Biochemist: How does an antibody grip a surface crowded with carboxylates, which are costly to take out of water? Our target is the nucleoid-associated protein GXZ93_06075 from Actinomycetota, and our binder is an Fv.

The target sequence is: MGFNYGDLMKQAKAMQRQLDKIREEIKGMVFEASSGGGAVKVKVDGEQVVREVKIEKEVIDSDDIEMLEDLVLVAINDAINKSKEEYKAKMSSITGGINMPGMF

The starting antibody is: VH: QVQLVQSGAEVKKPGASVKVSCKGSGYTRNPPSLHWVRQAPGQRLEWIGEIRLLRLTARYNQKFKGRVTLTVDISASTAYMELSSLRSEDTAVYYCARFNSDLLTLAIWGQGTLVTVSS VL: DVVMTQSPLSLPVTPGEPASISCRSSQSLVRSPGKNRLNWYLQKPGQSPQLLIYGASNRASGVPDRFSGSGSGTDFTLKISRVEAEDVGVYYCMQNVQKPWTFGQGTKVEIK

Structural biologist: Both the structures and the effects on binding are computed, not measured, and reflect a model's assessment of each interface. Numbering runs sequentially along each chain rather than by an antibody scheme. Antibody residues are labelled heavy-chain or light-chain, and the rest are the target's.

Biochemist: Take heavy-chain R to Y at position 59 and S to I at position 101. The arginine forms a salt bridge with E66, and the serine's backbone hydrogen-bonds to that of G36. How would this variant fare against the start, our incumbent?

Structural biologist: Likely far worse. The model finds no reliable placement for the antibody. Lost charge or a bulky branched side chain near the target's backbone could be responsible, but the pair doesn't separate them.

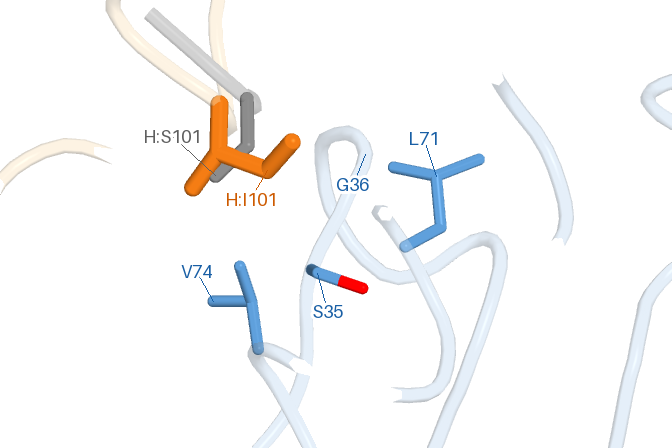
Heavy-chain S to I at position 101 near S35, G36, L71 and V74, with the old side chain gray, the new one orange and target residues blue. The close-ups each come from a single predicted structure, whose polar contacts are dashed; the text follows the consensus of the predictions, so the two can differ.

Biochemist: Heavy-chain R55 pairs with E69. Is R to G at position 55 predicted to give tighter binding than the incumbent?

Structural biologist: Yes, tighter binding is predicted, and this becomes the incumbent. Glycine makes no lasting contact, but heavy-chain R59 and light-chain K99 gain salt bridges to D64, and light-chain R37 bonds to E58's backbone. Perhaps this loop change lets other regions settle better.

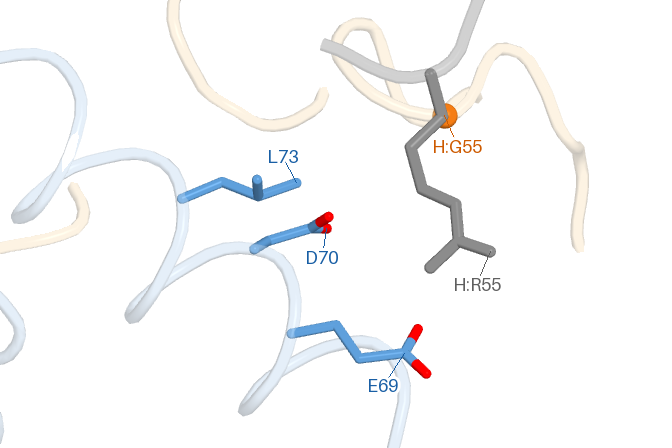
Heavy-chain R to G at position 55, with E69, D70 and L73.

Biochemist: Next are heavy-chain P to L at position 32 and light-chain R to P at position 37. The original proline rests on D70 and V74, and the arginine bonds to E58's backbone. Is weaker binding expected?

Structural biologist: Yes, much weaker binding is predicted, with no trustworthy arrangement of the complex. Proline restricts the backbone, so removing one and adding another may distort either loop.

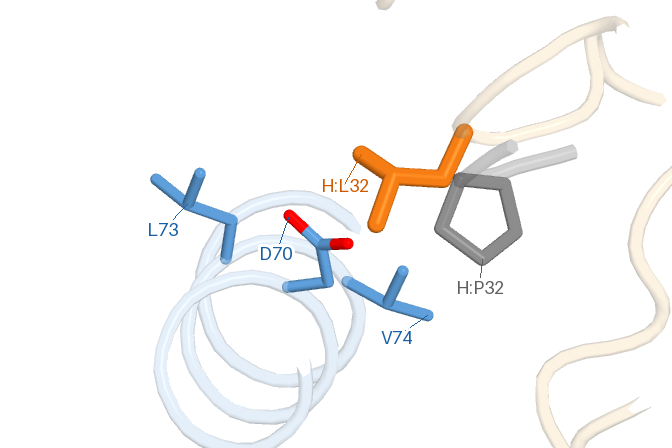
Heavy-chain P to L at position 32, with D70, L73 and V74.

Biochemist: Light-chain R31 lies against E58 and D61 and bonds to I60's backbone. Might the variant with R to N at position 31 be expected to bind more poorly?

Structural biologist: Yes, poorer binding is expected. Asparagine keeps no consistent contact, the antibody shifts, and light-chain R37 loses its bond to E58. The shorter, neutral side chain probably cannot reach this acidic stretch.

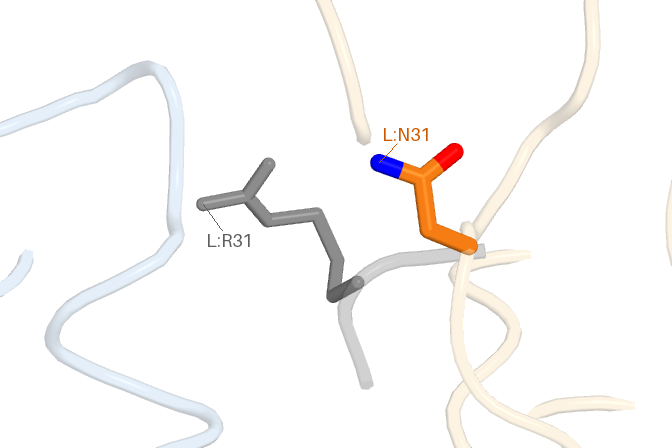
Light-chain R to N at position 31, with the old binder laid onto the new pose.

Biochemist: Heavy-chain R59 now bridges to D64 and E66. Would R to N at position 59 improve our hit?

Structural biologist: No, the prediction is a lateral change, so the incumbent stays. Asparagine hydrogen-bonds to E66, while light-chain R37 and K99 lose their links to E58 and D64, respectively. A neutral polar contact apparently suffices here.

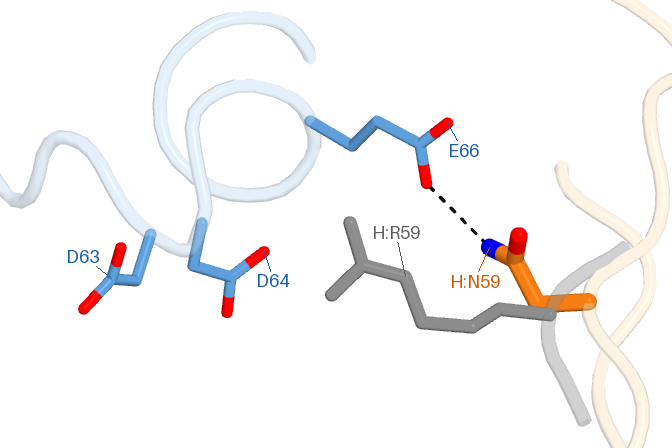
Heavy-chain R to N at position 59, with D63, D64 and E66.

Biochemist: Consider heavy-chain L to Y at position 54 and D to N at position 102. The leucine touches L73, and the aspartate bonds backbone to backbone with G37. I need something at least as good as the incumbent. Does this clear that bar?

Structural biologist: Yes, it is predicted to match the incumbent, without replacing it. Tyrosine spreads over D70, L73 and V74, and asparagine keeps the G37 bond, which plausibly needs no side-chain charge.

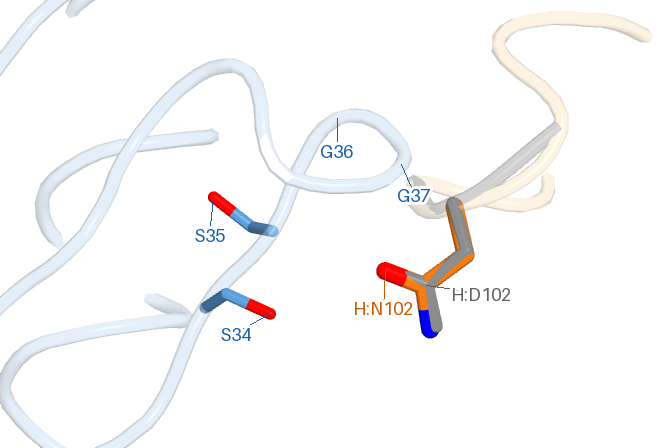
Heavy-chain D to N at position 102, with S34, S35, G36 and G37.

Biochemist: Heavy-chain S101 bonds to G36, while light-chain P33 has no regular partner. With heavy-chain S to A at position 101 and light-chain P to N at position 33, how would the antibody fare?

Structural biologist: Likely better, and both mutations carry forward. Alanine keeps the backbone bond and adds contact with V74. Asparagine bonds to E58's backbone and lies against E58 and I60. The antibody shifts, bringing heavy-chain R29 to S34 and V74, though some salt bridges go. A methyl group suits valine, and an amide can donate hydrogen bonds where proline cannot, so either mutation may help.

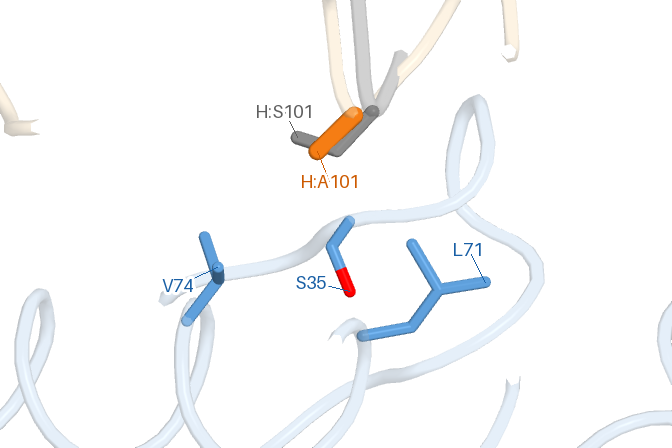
Heavy-chain S to A at position 101, with S35, L71 and V74.

Biochemist: Heavy-chain D102 now bonds to the G36 and G37 backbone, and light-chain R37 pairs with D61 and D64. Is the variant with heavy-chain D to S at position 102 plus light-chain R to N at position 37 expected to bind more tightly?

Structural biologist: No, far less tightly by prediction, and the model cannot settle on a complex. Losing the salt bridges, the hold on the glycine loop, or both could explain it.

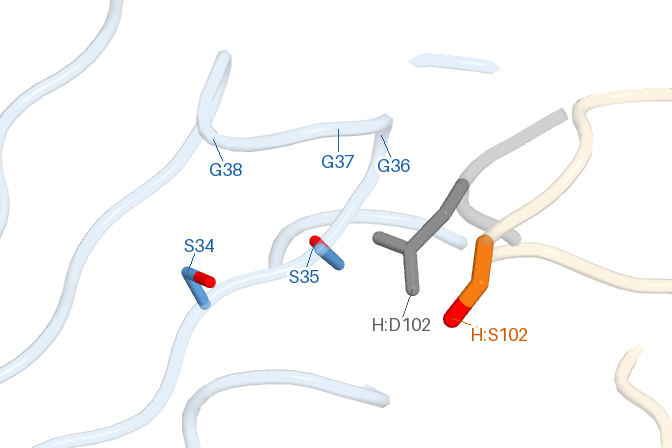
Heavy-chain D to S at position 102, with the target's S34 through G38.

Biochemist: Heavy-chain R52 leans on E66 and forms salt bridges with E66 and D70. Would weaker binding be expected from R to K at position 52?

Structural biologist: No, comparable binding is predicted, and arginine stays. Lysine reproduces those contacts, suggesting that positive charge matters more than which group carries it.

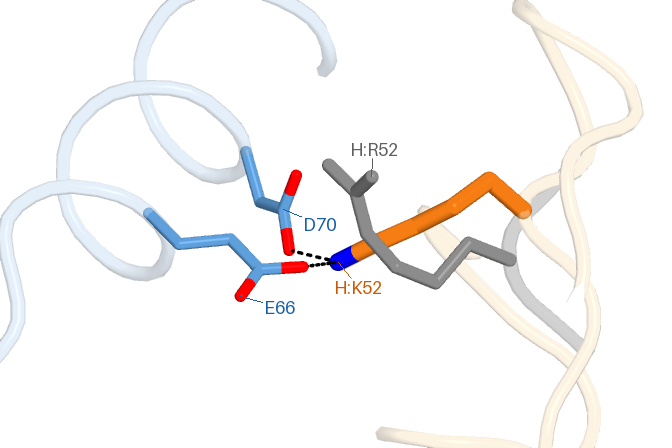
Heavy-chain R to K at position 52, with E66 and D70.

Biochemist: Now heavy-chain R to Y at position 29 and R to Q at position 52. The former arginine bonds to S34's backbone, touches V74 and pairs with D78; the latter pairs with E66 and D70. Might this be expected to bind more poorly?

Structural biologist: Yes, much poorer binding is expected, and no dependable structure emerges. Removing positive charges that face carboxylates is a plausible cause, though neither mutation is isolated.

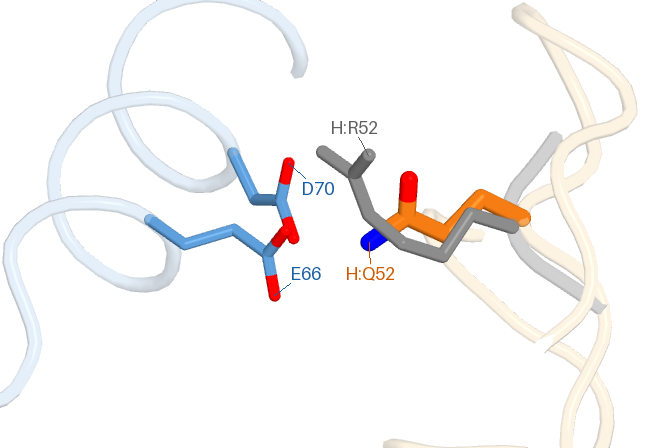
Heavy-chain R to Q at position 52, laid onto the earlier design's pose beside E66 and D70.

Biochemist: Heavy-chain P32 sits against D70 and V74. Would P to A at position 32 be an improvement?

Structural biologist: No, it's computed as a sideways move, so proline stays. Alanine touches only D70. Heavy-chain R52 and L54 gain contacts with E69 while light-chain packing around E58 loosens, and these changes may cancel.

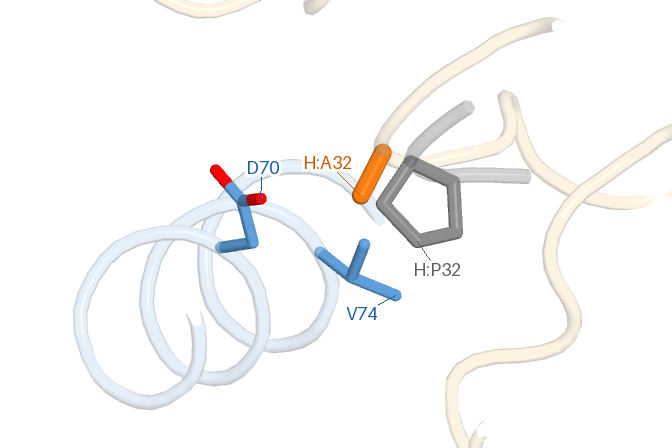
Heavy-chain P to A at position 32, with D70 and V74.

Biochemist: Heavy-chain F99 presses on M67. Is F to M at position 99 at least as good as the incumbent?

Structural biologist: Yes, it matches it in the model, though phenylalanine is retained. Methionine also meets M67, so a hydrophobic side chain seems sufficient without an aromatic ring.

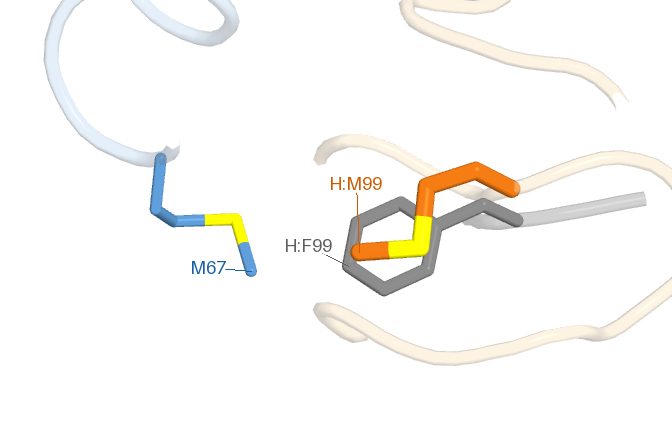
Heavy-chain F to M at position 99, with M67.

Biochemist: Suppose the heavy chain carries R to Y at position 52 and D to Q at position 102. The arginine pairs with E66 and D70, and the aspartate holds G36 and G37. How would that fare?

Structural biologist: Likely far worse. Tyrosine touches E66 and D70 but cannot form salt bridges, while glutamine contacts S34, S35 and G37. The antibody moves, heavy-chain R29 loses contacts, and heavy-chain E50 approaches D64. Lost attraction and new repulsion may both contribute.

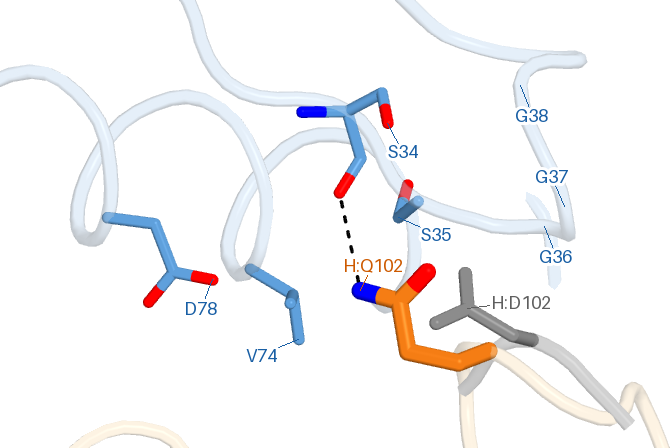
Heavy-chain D to Q at position 102, with S34 through G38, V74 and D78.

Biochemist: Heavy-chain L54 touches D70 and L73, and the neighboring glycine has no stable partner. Is the variant with heavy-chain L to F at position 54 and G to R at position 55 expected to bind more tightly?

Structural biologist: Yes, more tightly by prediction, making it the incumbent. Phenylalanine covers L73, V74 and N77, and arginine pairs with E69 and D70. Since removing this arginine is favored beside leucine, its value may depend on its neighbor, or the ring may outweigh its cost.

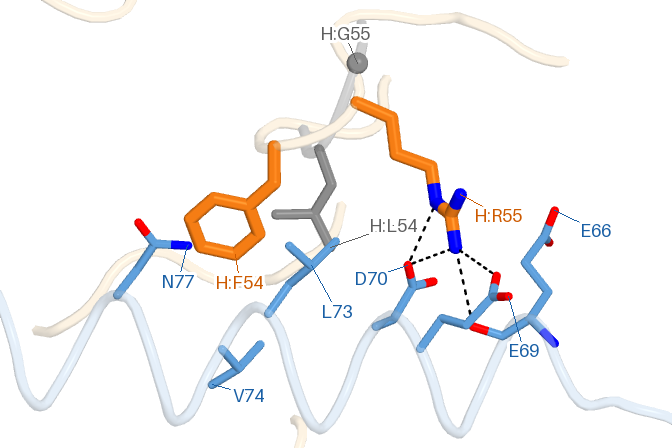
Heavy-chain L to F at position 54 and G to R at position 55, with E66, E69, D70, L73, V74 and N77.

Biochemist: Heavy-chain N30 makes no persistent contact. Would weaker binding be expected with N to R at position 30?

Structural biologist: No, better binding is predicted, and the mutation is kept. Arginine only grazes V74, and heavy-chain R29 loses its salt bridge to D78, so the contacts don't explain the gain. Longer-range attraction to the acidic surface is one possibility.

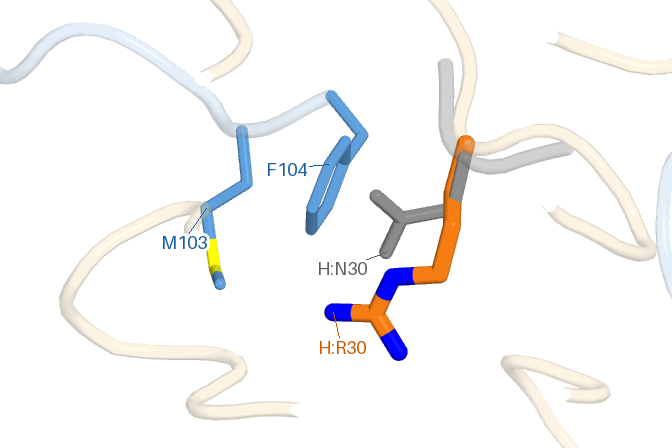
Heavy-chain N to R at position 30, with the target's M103 and F104.

Biochemist: Take heavy-chain A to M at position 101 and light-chain N to F at position 33. Alanine bonds to G36 and touches V74; asparagine bonds to E58 and touches I60. Might poorer binding be expected?

Structural biologist: Yes, far poorer binding is expected. Methionine keeps the G36 bond and contacts D70, L71 and V74, while phenylalanine rests on E58 without the hydrogen bond. The antibody shifts, heavy-chain L104 leaves L71, and light-chain S32 loses its bonds to S62. The added bulk probably displaces neighboring contacts.

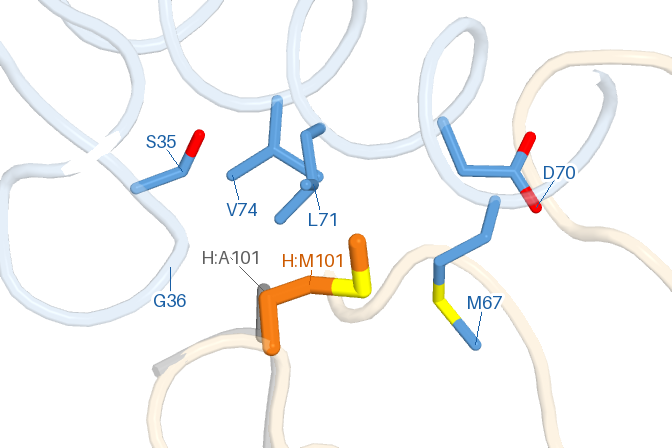
Heavy-chain A to M at position 101, with S35, G36, M67, D70, L71 and V74.

Biochemist: Heavy-chain R52 currently pairs with E66, and heavy-chain D102 bonds to G36 and G37. Would R to N at position 52 with D to E at position 102 improve our hit?

Structural biologist: No, it's a predicted setback. Asparagine hydrogen-bonds to D70, glutamate touches S35 and bonds to G37 but not G36, and heavy-chain P32 leaves D70. The missing positive charge or the longer acid could be at fault.

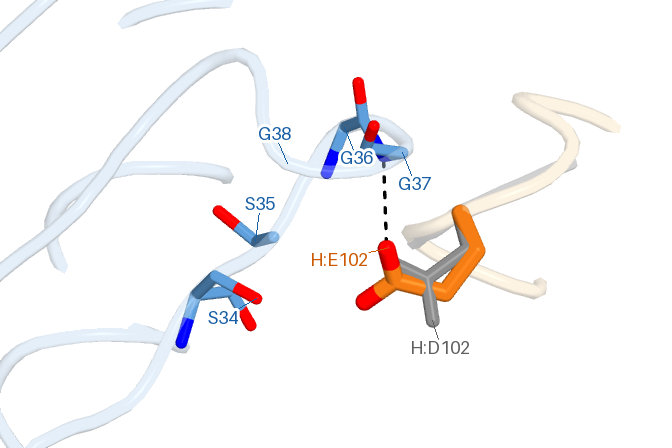
Heavy-chain D to E at position 102, with S34 through G38.

Biochemist: Which variant ranks highest overall?

Structural biologist: The one with heavy-chain R30, F54 and A101 and light-chain N33, with heavy-chain position 55 back at arginine. It is predicted to bind far better than the start, with a confidently modelled interface.

Its sequence is: VH: QVQLVQSGAEVKKPGASVKVSCKGSGYTRRPPSLHWVRQAPGQRLEWIGEIRLFRLTARYNQKFKGRVTLTVDISASTAYMELSSLRSEDTAVYYCARFNADLLTLAIWGQGTLVTVSS VL: DVVMTQSPLSLPVTPGEPASISCRSSQSLVRSNGKNRLNWYLQKPGQSPQLLIYGASNRASGVPDRFSGSGSGTDFTLKISRVEAEDVGVYYCMQNVQKPWTFGQGTKVEIK

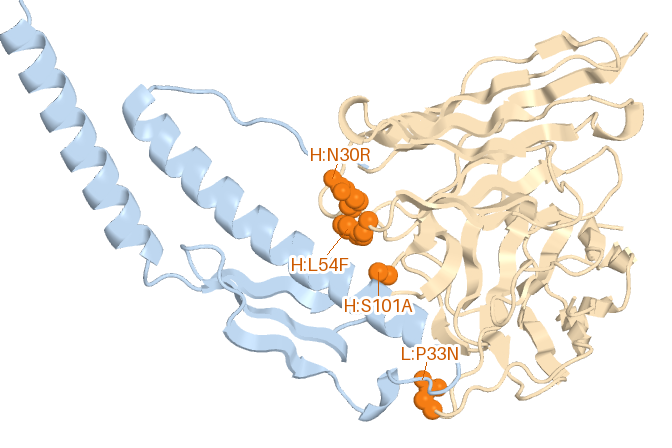
The final complex, with the target pale blue, the binder pale orange and side chains that differ from the start as orange spheres.

Biochemist: So what does this target want from a binder?

Structural biologist: The predictions favor positive charges around a hydrophobic center. Heavy-chain position 52 takes arginine or lysine facing E66, and light-chain R31 and R37 meet the acidic loop around D61. Heavy-chain R29 lies along V74 and D78, and arginine is favored next to it. Not every salt bridge earns its place: heavy-chain position 59 accepts asparagine, and the evidence at 55 is mixed.

In the center, heavy-chain P32, F54, F99 and L104 cover the helix from M67 to N77, with alanine tolerated at 32 and methionine at 99. The target's exposed backbone appears to suit a small residue at heavy-chain 101, aspartate or possibly asparagine at heavy-chain 102, and a hydrogen-bonding amide at light-chain 33.

The predictions disfavor shortening light-chain R31 to asparagine. On the less certain evidence of paired mutations, they also disfavor bulk at heavy-chain 101 or light-chain 33, and losing the positive charge at heavy-chain 29, heavy-chain 52 or light-chain 37.